Q: What are the target and the starting design?

A: The target is serine O-acetyltransferase from Bacteroides thetaiotaomicron: MKALRMFQSDYNRWYSGEINEEKLNMTPQFQAVLLYCIANNVCKIGADSFSLLGRHIGQIEIYYSTDIGPGFKINHGVGSVIGARAKIGSNFTIHQNCTIGDRKGGRPTIGDNVVMYAGLMVLGKISVDRVVLWEPIVLF

The binder is a nanobody, numbered sequentially along its chain: DVQLVESGGGLVQPGGSLRLSCAASESISSLDLMAWYRQGPGEQRELVAVIVSPRLYAYADSVKGRFTISRDNAKNMVYLLMSNLRPEDTAVYYCNRHIFAPWGQGTQVTVSS

Backbone model:
């Protein structure tokens, strides 16, 4: 099932090997990602309520219709929003209090291997193709 | 692996009601995300309802207000109460713990006049 393969790739950003359900159940943001993977693959339309449930569970809002590539990783994630119709590449990492959203009808396109550090906002018709660093001590 | 057995399906007229049951072979954790899915003729399997706790649940828009998911952890049971059934609800219904348990045979619901 594609949802399971998607979630397995995301899980492997934290832990090697097969999914350990005990680790999943202890990690609320993981449960939110799992729900996103399920809803993204097995909902037709009108499934916003599953995204809102994920927000209650993991304190991160991930719209079910968002296209996120394999290897999605959340570092804390509290207060982050990944809005509908954004397109996001592989090995994406997001921290807390981030926003990816539409502006004036445009939506972001985010490439592979991008890291969004805490508080970063990516809005509207913009393309981000490399690691995004906001902390000077992380920039090289 | 937990085994999940669905039951309670049948033939019903539009506007009717059915209560589906999902029996688990092992204890269901209070943290497990329990879900009902369905697959109509020629369609992909879709998520219908999810429950974690009495306060943490969600429904697909197509069934909201008509279907009620519930769980009884003491009996290792998950339920789907379906009311005001429509022909488009015709499908094989499946439950799962997250999506990791082996899929059962499901239970057929047919809504037809």
């Amino acid at each position: 099932m594609k949802a399971l393969r998607m979630f397995q790739s995301d899980y492997n950003r934290w832990y090697s090997g097969e999914i350990n359900e005990e680790k999943l159940n202890m990690t609320p943001q993981f449960q939110a990602v799992l729900l996103y993977c399920i809803a993204n693959n097995v909902c037709k339309i009108g499934a916003d309520s599953f995204s809102l449930l994920g927000r209650h569970i993991g304190q991160i809002e991930i719209y079910y219709s968002t296209d996120i590539g394999p290897g999605f990783k959340i570092n804390h994630g509290v207060g982050s929003v990944i809005g509908a119709r954004a397109k996001i590449g592989s090995n994406f990492t997001i921290h807390q209090n981030c926003t990816i959203g539409d502006r004036k009808g445009g939506r972001p396109t985010i490439g592979d291997n991008v890291v969004m550090y805490a508080g970063l906002m990516v809005l509207g018709k913009i393309s981000v193709d490399r690691v995004v660093l906001w902390e000077p001590i992380v920039l090289f | 692996d937990v085994q999940l057995v669905e039951s309670g399906g049948g033939l019903v007229q539009p506007g009717g009601s059915l209560r589906l049951s999902c029996a688990a072979s092992e204890s269901i954790s209070s943290l497990d995300l329990m879900a009902w899915y369905r697959q109509g003729p020629g369609e992909q399997r879709e998520l219908v309802a999810v429950i974690v706790s009495p306060r943490l649940y969600a429904y697909a828009d197509s069934v909201k207000g008509r279907f009620t998911i519930s769980r009884d952890n003491a009996k290792n049971m998950v339920y789907l109460l379906m009311s005001n059934l429509r022909p488009e609800d015709t499908a094989v219904y499946y439950c799962n713990r997250h999506i990791f348990a082996p899929w059962g045979q499901g239970t057929q619901v047919t809504v037809s006049s």

All the structures and outcomes here are model predictions, untested by experiment.

Q: How does it sit?

A: It covers a mostly helical surface. Its CDR3 meets the target's Leu4, Glu21, Leu24, Leu34 and Ile38, CDR1 reaches Asn25, Gln31 and Leu35, and CDR2 lies against Ser49, Phe50, Leu53 and His56. The framework joins in around the target's Ile38 and Phe50.

Q: What's the verdict on S29G, L56P and I99M? The binder's Ser29 grazes target Asn25, Leu56 rests on target Leu53 and His56, and Ile99 on target Ala3, Leu4, Leu34 and Ile38.

A: Unfavourable, with far weaker binding predicted. No reliable pose emerges, so contacts can't explain it. Proline may distort CDR2, but any of the three could be responsible.

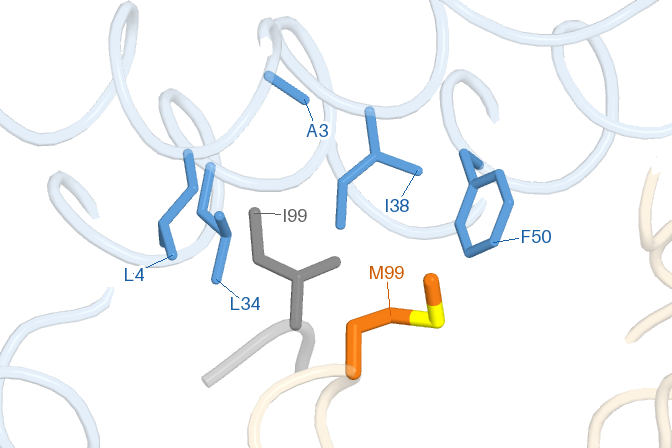
I99M beside target Ala3, Leu4, Leu34 and Ile38, with the old side chain gray, the new one orange and target residues blue. Here and below, any dashes link polar atoms that lie close in one sampled model; some don't hold up in repeat predictions, and the text doesn't count them.

Q: If we introduce V50I, V52M and L56S, should the binder improve? Its Val50 sits on target Phe50 and Leu53, Val52 brushes target Ile57, and Leu56 meets target Leu53 and His56.

A: No, expect a steep decline. The binder can't be placed with confidence. Larger side chains at 50 and 52 might crowd the target helix.

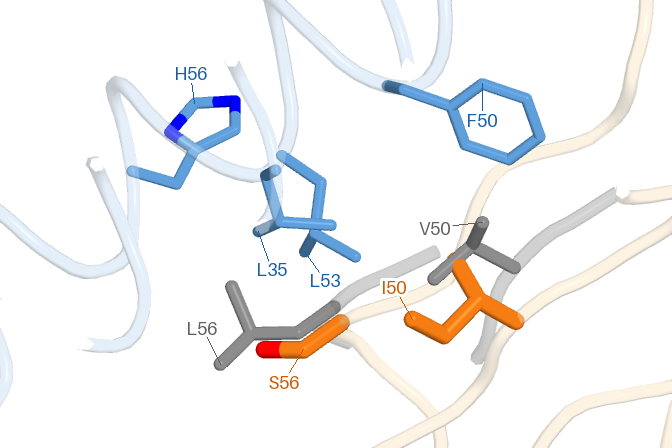
V50I and L56S near target Leu35, Phe50, Leu53 and His56.

Q: Might the variant with L31P and H98N be expected to bind more poorly? The binder's Leu31 touches target Asn25 and makes a backbone hydrogen bond to Gln31. Its His98 lies against target Leu24 and Leu34 and hydrogen-bonds to Asn25.

A: No, it is predicted to bind better, and becomes the running best. Pro31 keeps those contacts and also leans on target Gln31. Asn98 retains both target leucines and bonds to Glu21 instead. Proline may steady CDR1, and a small amide may suit this partly polar site, but their effects can't be separated.

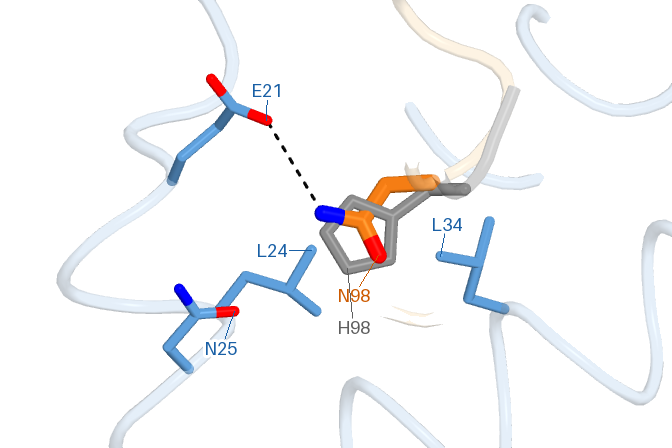
H98N among target Glu21, Leu24, Asn25 and Leu34.

Q: Are P31N, I99L and F100L predicted to make a weaker binder? Its Pro31 meets target Asn25 and Gln31, Ile99 now meets Leu34 and Ile38, and Phe100 spans Leu4, Phe7, Ile19, Glu21, Leu24 and Leu34.

A: Yes, much weaker in the prediction. Asn31 makes backbone hydrogen bonds to target Asn25 and Gln31, Leu99 adds Leu35, and Leu100 keeps only Ile19, Glu21 and Leu24. The binder's Leu33 and Tyr37 lose hydrophobic contacts, suggesting that the combination shifts the fit.

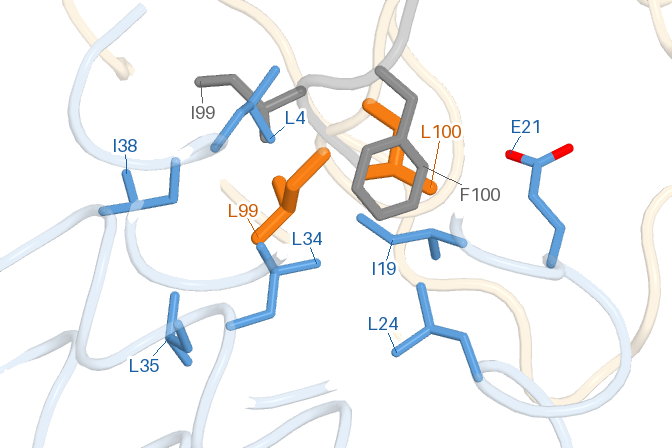
F100L and I99L with target Leu4, Ile19, Glu21, Leu24, Leu34, Leu35 and Ile38.

Q: The binder's Tyr59 has a backbone hydrogen bond to target Ser49, and Arg97 a salt bridge to target Glu21. After Y59L and R97G, is it predicted to bind more or less avidly?

A: Far less avidly, the prediction suggests, and the pose is uncertain. Glycine can't form the salt bridge, a plausible cause, though Tyr59 may matter too.

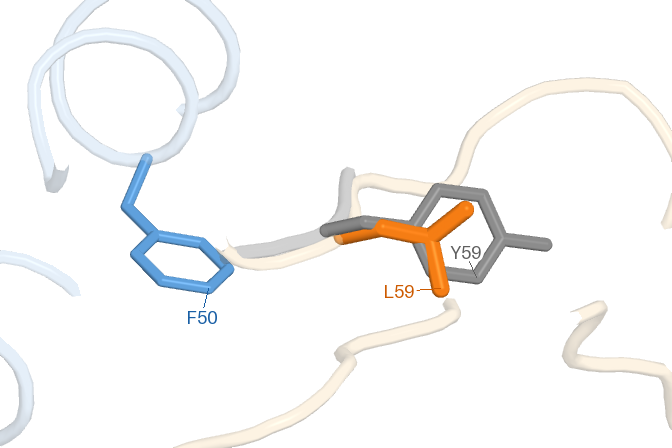
Y59L near target Phe50, with the variant laid onto the earlier design's pose.

Q: How about L56F and A58V? The binder's Leu56 contacts target Leu53 and His56, while Ala58 nestles against Ser49, Phe50 and Leu53.

A: Unfavourable: predicted binding drops sharply, with no dependable pose. Both mutations add bulk, and there may be little room beside this target helix.

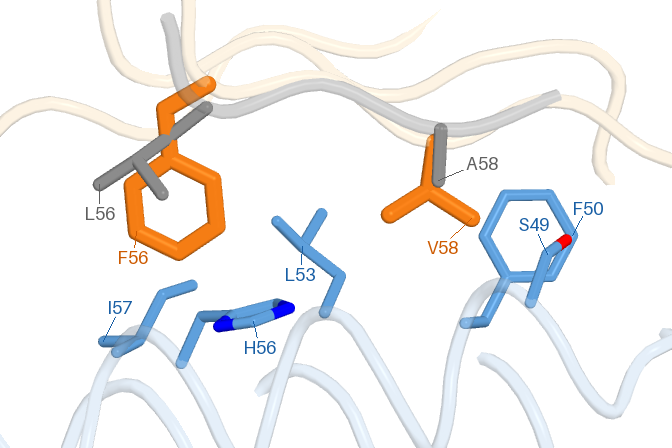
L56F and A58V by target Ser49, Phe50, Leu53, His56 and Ile57, with the variant laid onto the earlier design's pose.

Q: Should we expect improvement from S29N and D32A? The binder's Ser29 skims target Asn25, and Asp32 hydrogen-bonds to it while lying near target Glu21.

A: Yes, improvement is expected, and both carry forward. Asn29 makes no lasting contact, Ala32 lightly touches target Asn25 and Gln31, and the binder's Asn98 picks up a hydrogen bond to Asn25. Removing a negative charge near Glu21 probably helps, though neither mutation appears alone.

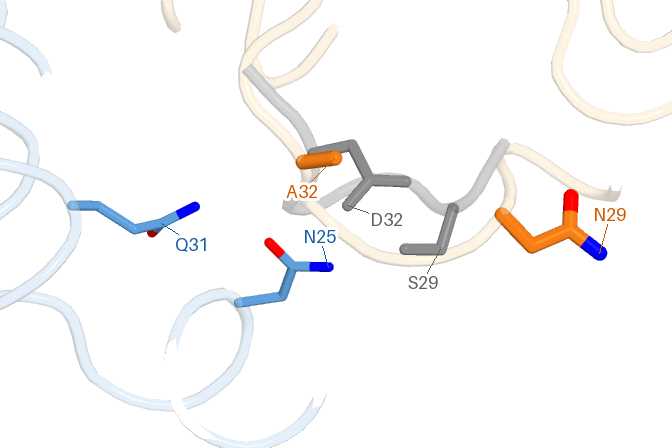
D32A and S29N near target Asn25 and Gln31.

Q: Might the variant with V52T and N98E be expected to bind more poorly? The binder's Val52 rests on target Ile57, and Asn98 bonds to target Glu21 and Asn25 while touching Leu24 and Leu34.

A: Yes, far poorer binding is expected. Thr52 only grazes Ile57. Glu98 loses both hydrogen bonds and Leu24, and brings a negative charge close to Glu21, which likely repels it.

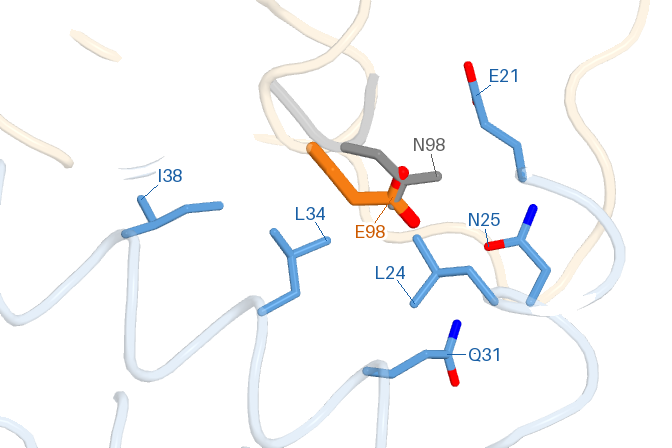
N98E with target Glu21, Leu24, Asn25, Gln31, Leu34 and Ile38.

Q: Are A32Q and V50Y expected to weaken the binder? Its Ala32 brushes target Asn25 and Gln31, and Val50 fits against Leu35, Phe50 and Leu53.

A: Yes, considerably, by prediction. Gln32 finds no steady partner. Tyr50 keeps valine's neighbours, but the binder's Pro31 loses its hydrogen bond, and Leu33 and Tyr37 lose target Leu35 and Val42 respectively. The large ring may wedge the surfaces apart.

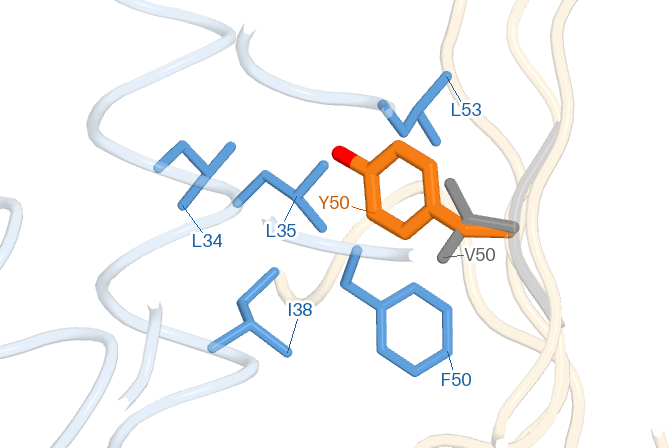
V50Y among target Leu34, Leu35, Ile38, Phe50 and Leu53.

Q: The binder's Leu33 covers target Leu34 and Leu35, and Tyr59 bonds through the backbone to target Ser49. Is predicted binding tighter or looser after L33A and Y59G?

A: Much looser, as modelled. Gly59 keeps the backbone bond, but Ala33 no longer holds the target, and the binder's Pro31 and Asn98 each lose a hydrogen bond. Alanine is probably too short to cover the leucines, and glycine may loosen CDR2.

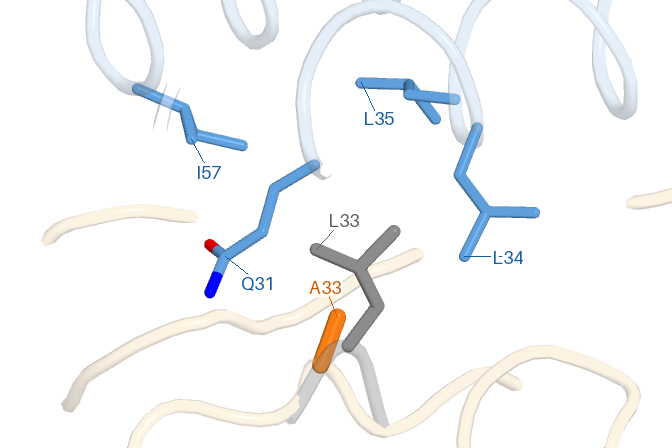
L33A near target Gln31, Leu34, Leu35 and Ile57.

Q: What's the verdict on A32D and I99L? The binder's Ala32 just reaches target Asn25 and Gln31, and Ile99 now touches target Met1 and Ile38.

A: Unfavourable, with much weaker predicted binding and no trustworthy pose. Aspartate restores the charge that sat near target Glu21. I99L also appeared in an earlier poor variant, so either could contribute.

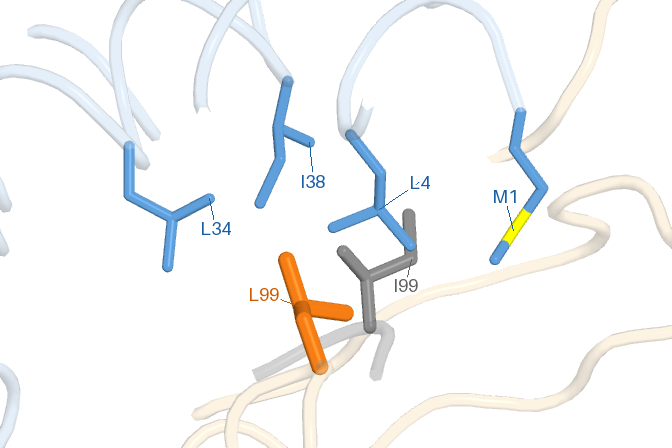
I99L with target Met1, Leu4, Leu34 and Ile38.

Q: Would N98V, I99T and F100L improve the binder? Its Asn98 bonds to target Glu21 and Asn25, Ile99 meets Met1 and Ile38, and Phe100 fills the patch around Leu4, Phe7 and Ile19.

A: No, expect a large decline. Val98 touches target Leu34 and Ile38 without the hydrogen bonds, Thr99 moves to Leu24, and Leu100 has no stable contact. Losing the polar anchor at 98 may let CDR3 slip.

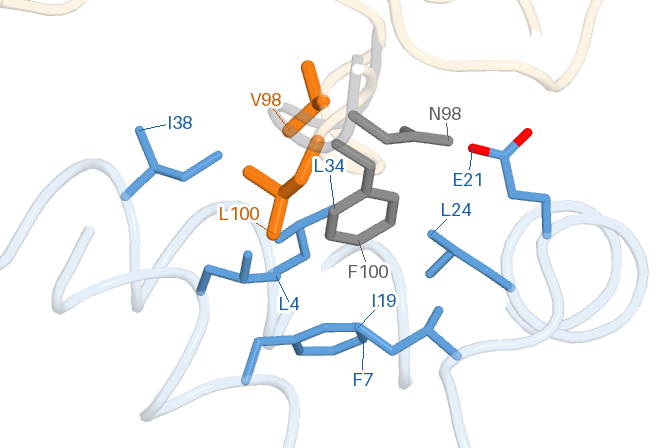
F100L and N98V with target Leu4, Phe7, Ile19, Glu21, Leu24, Leu34 and Ile38.

Q: Might the variant with R55S, L56K and F100L be expected to bind more poorly? The binder's Arg55 has no steady partner, Leu56 lies on target Leu53 and His56, and Phe100 fills that same patch.

A: No, predicted binding improves, and all three join the running best. Ser55 grazes target His56, Lys56 rests against it, and Leu100 keeps Leu4, Ile19 and Glu21. The binder's framework loses its contacts with target Val42 and a salt bridge to Lys44, so contacts don't explain the gain. Leucine is evidently tolerated at 100 in this combination.

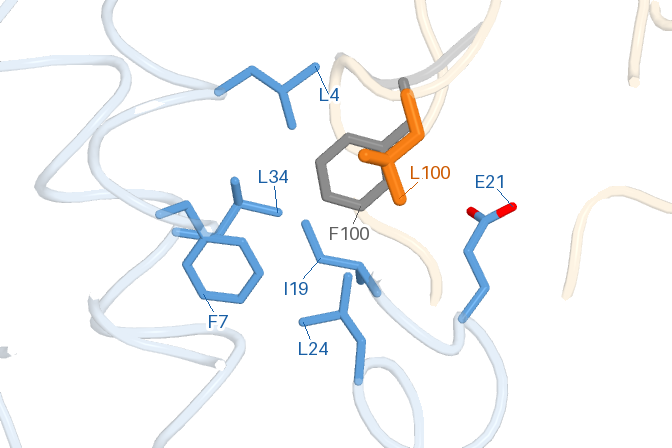
F100L among target Leu4, Phe7, Ile19, Glu21, Leu24 and Leu34.

Q: Are L33M and I99M expected to make a weaker binder? Its Leu33 sits on target Leu34 and Leu35, and Ile99 on target Ile38.

A: Yes, weaker binding is predicted. Met33 keeps both leucines and Met99 adds target Met1 and Ala3, but the binder's Tyr37 loses Ile38. Flexible methionines may fit less snugly than branched side chains.

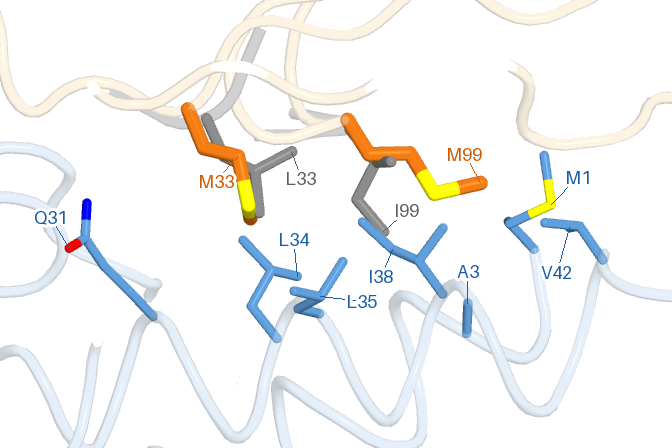
I99M and L33M with target Met1, Ala3, Gln31, Leu34, Leu35, Ile38 and Val42.

Q: The binder's Val52 skims target Gln31 and Ile57, Tyr57 skims Leu53, and Arg97 pairs with Glu21. After V52P, Y57H and R97D, is it predicted to bind more or less avidly?

A: Far less avidly, as computed. Pro52 settles on target Leu53 and Ile57, and His57 still brushes Leu53. Asp97 replaces the salt bridge with like charges, and the binder's Asn98 loses its bond to Glu21. The charge reversal is the likeliest cause.

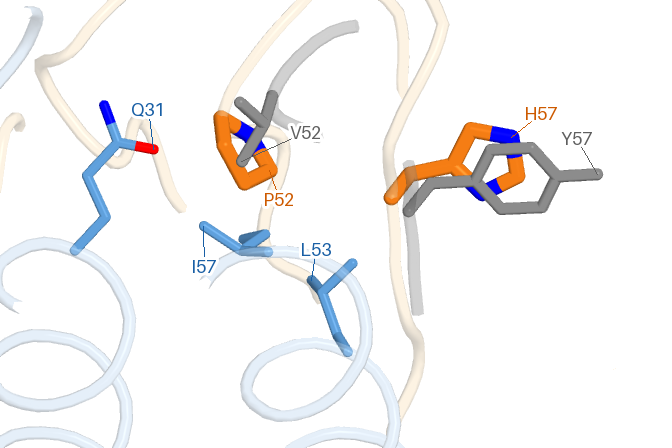
V52P and Y57H near target Gln31, Leu53 and Ile57.

Q: And V52Y, Y57V and N98R? The binder's Val52 and Tyr57 make those same light contacts, and Asn98 bonds to target Glu21 and Asn25.

A: Unfavourable, with far weaker binding predicted and no convincing pose. Arginine complements Glu21 in charge but may be too long here, and tyrosine may crowd position 52.

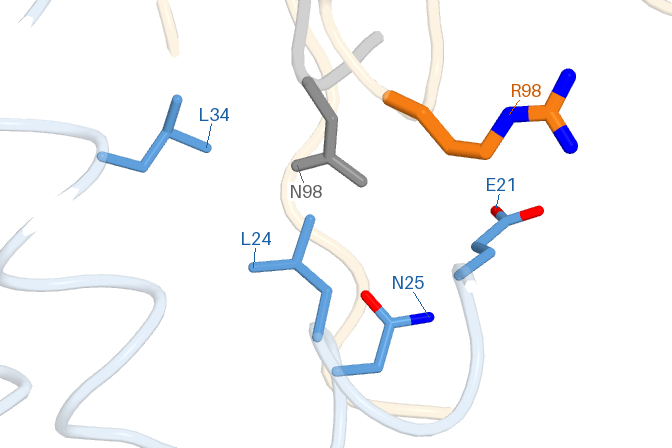
N98R with target Glu21, Leu24, Asn25 and Leu34.

Q: Should L33M with N98I improve things? The binder's Leu33 covers target Leu34 and Leu35, while Asn98 has its hydrogen bonds and touches Leu24 and Leu34.

A: No, expect a severe decline. Met33 adds target Gln31, while Ile98 lies on Leu34 and Ile38, giving up Leu24 and both bonds. L33M with I99M costs less, which points toward the lost polar anchor.

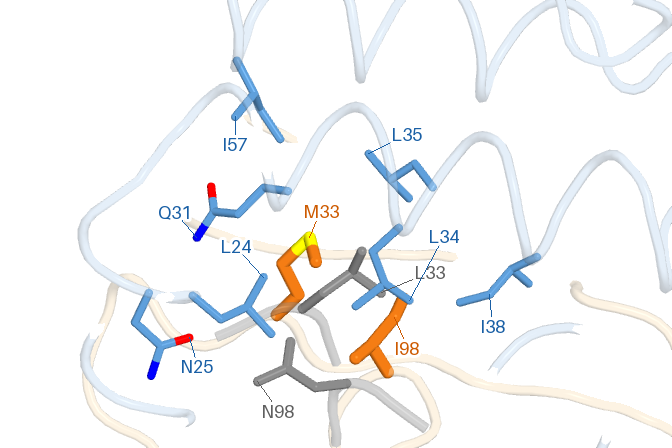
N98I and L33M with target Leu24, Asn25, Gln31, Leu34, Leu35, Ile38 and Ile57.

Q: Which design is best overall?

A: The one carrying S29N, L31P, D32A, R55S, L56K, H98N and F100L. It has a confidently modelled interface and is predicted to bind far better than the start: DVQLVESGGGLVQPGGSLRLSCAASESINSPALMAWYRQGPGEQRELVAVIVSPSKYAYADSVKGRFTISRDNAKNMVYLLMSNLRPEDTAVYYCNRNILAPWGQGTQVTVSS

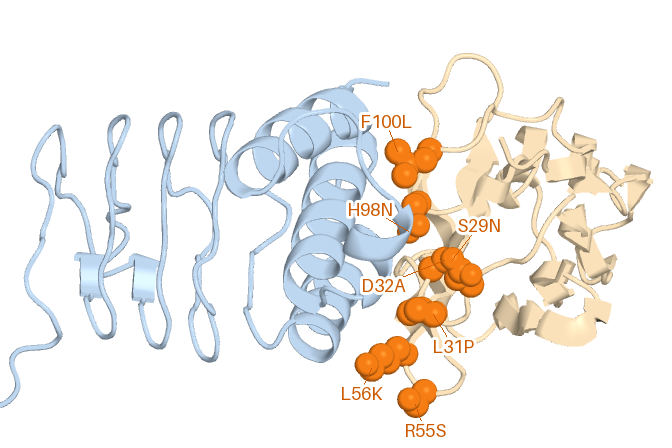
The final complex, with the target pale blue, the binder pale orange and side chains that differ from the start as orange spheres.

Q: What does this target want from a binder?

A: Around target Glu21 and Asn25, the predictions favor a positive Arg97 and a small, neutral, hydrogen-bonding Asn98, with Pro31 and Ala32 nearby. For the hydrophobic surface, they favor branched side chains: the binder's Leu33 on target Leu34 and Leu35, Ile99 on Ile38, and Leu100 on Leu4 and Ile19. Compact Val50 and Ala58 suit target Phe50 and Leu53, supported by the binder's Leu47 and backbone bonds from Tyr59 and Asp61.

They disfavor negative charge at binder positions 32, 97 and 98, hydrophobic or long side chains at 98, shrinking 33, and added bulk at 50, 52 or 58. Every variant combines mutations, so these preferences remain inferences.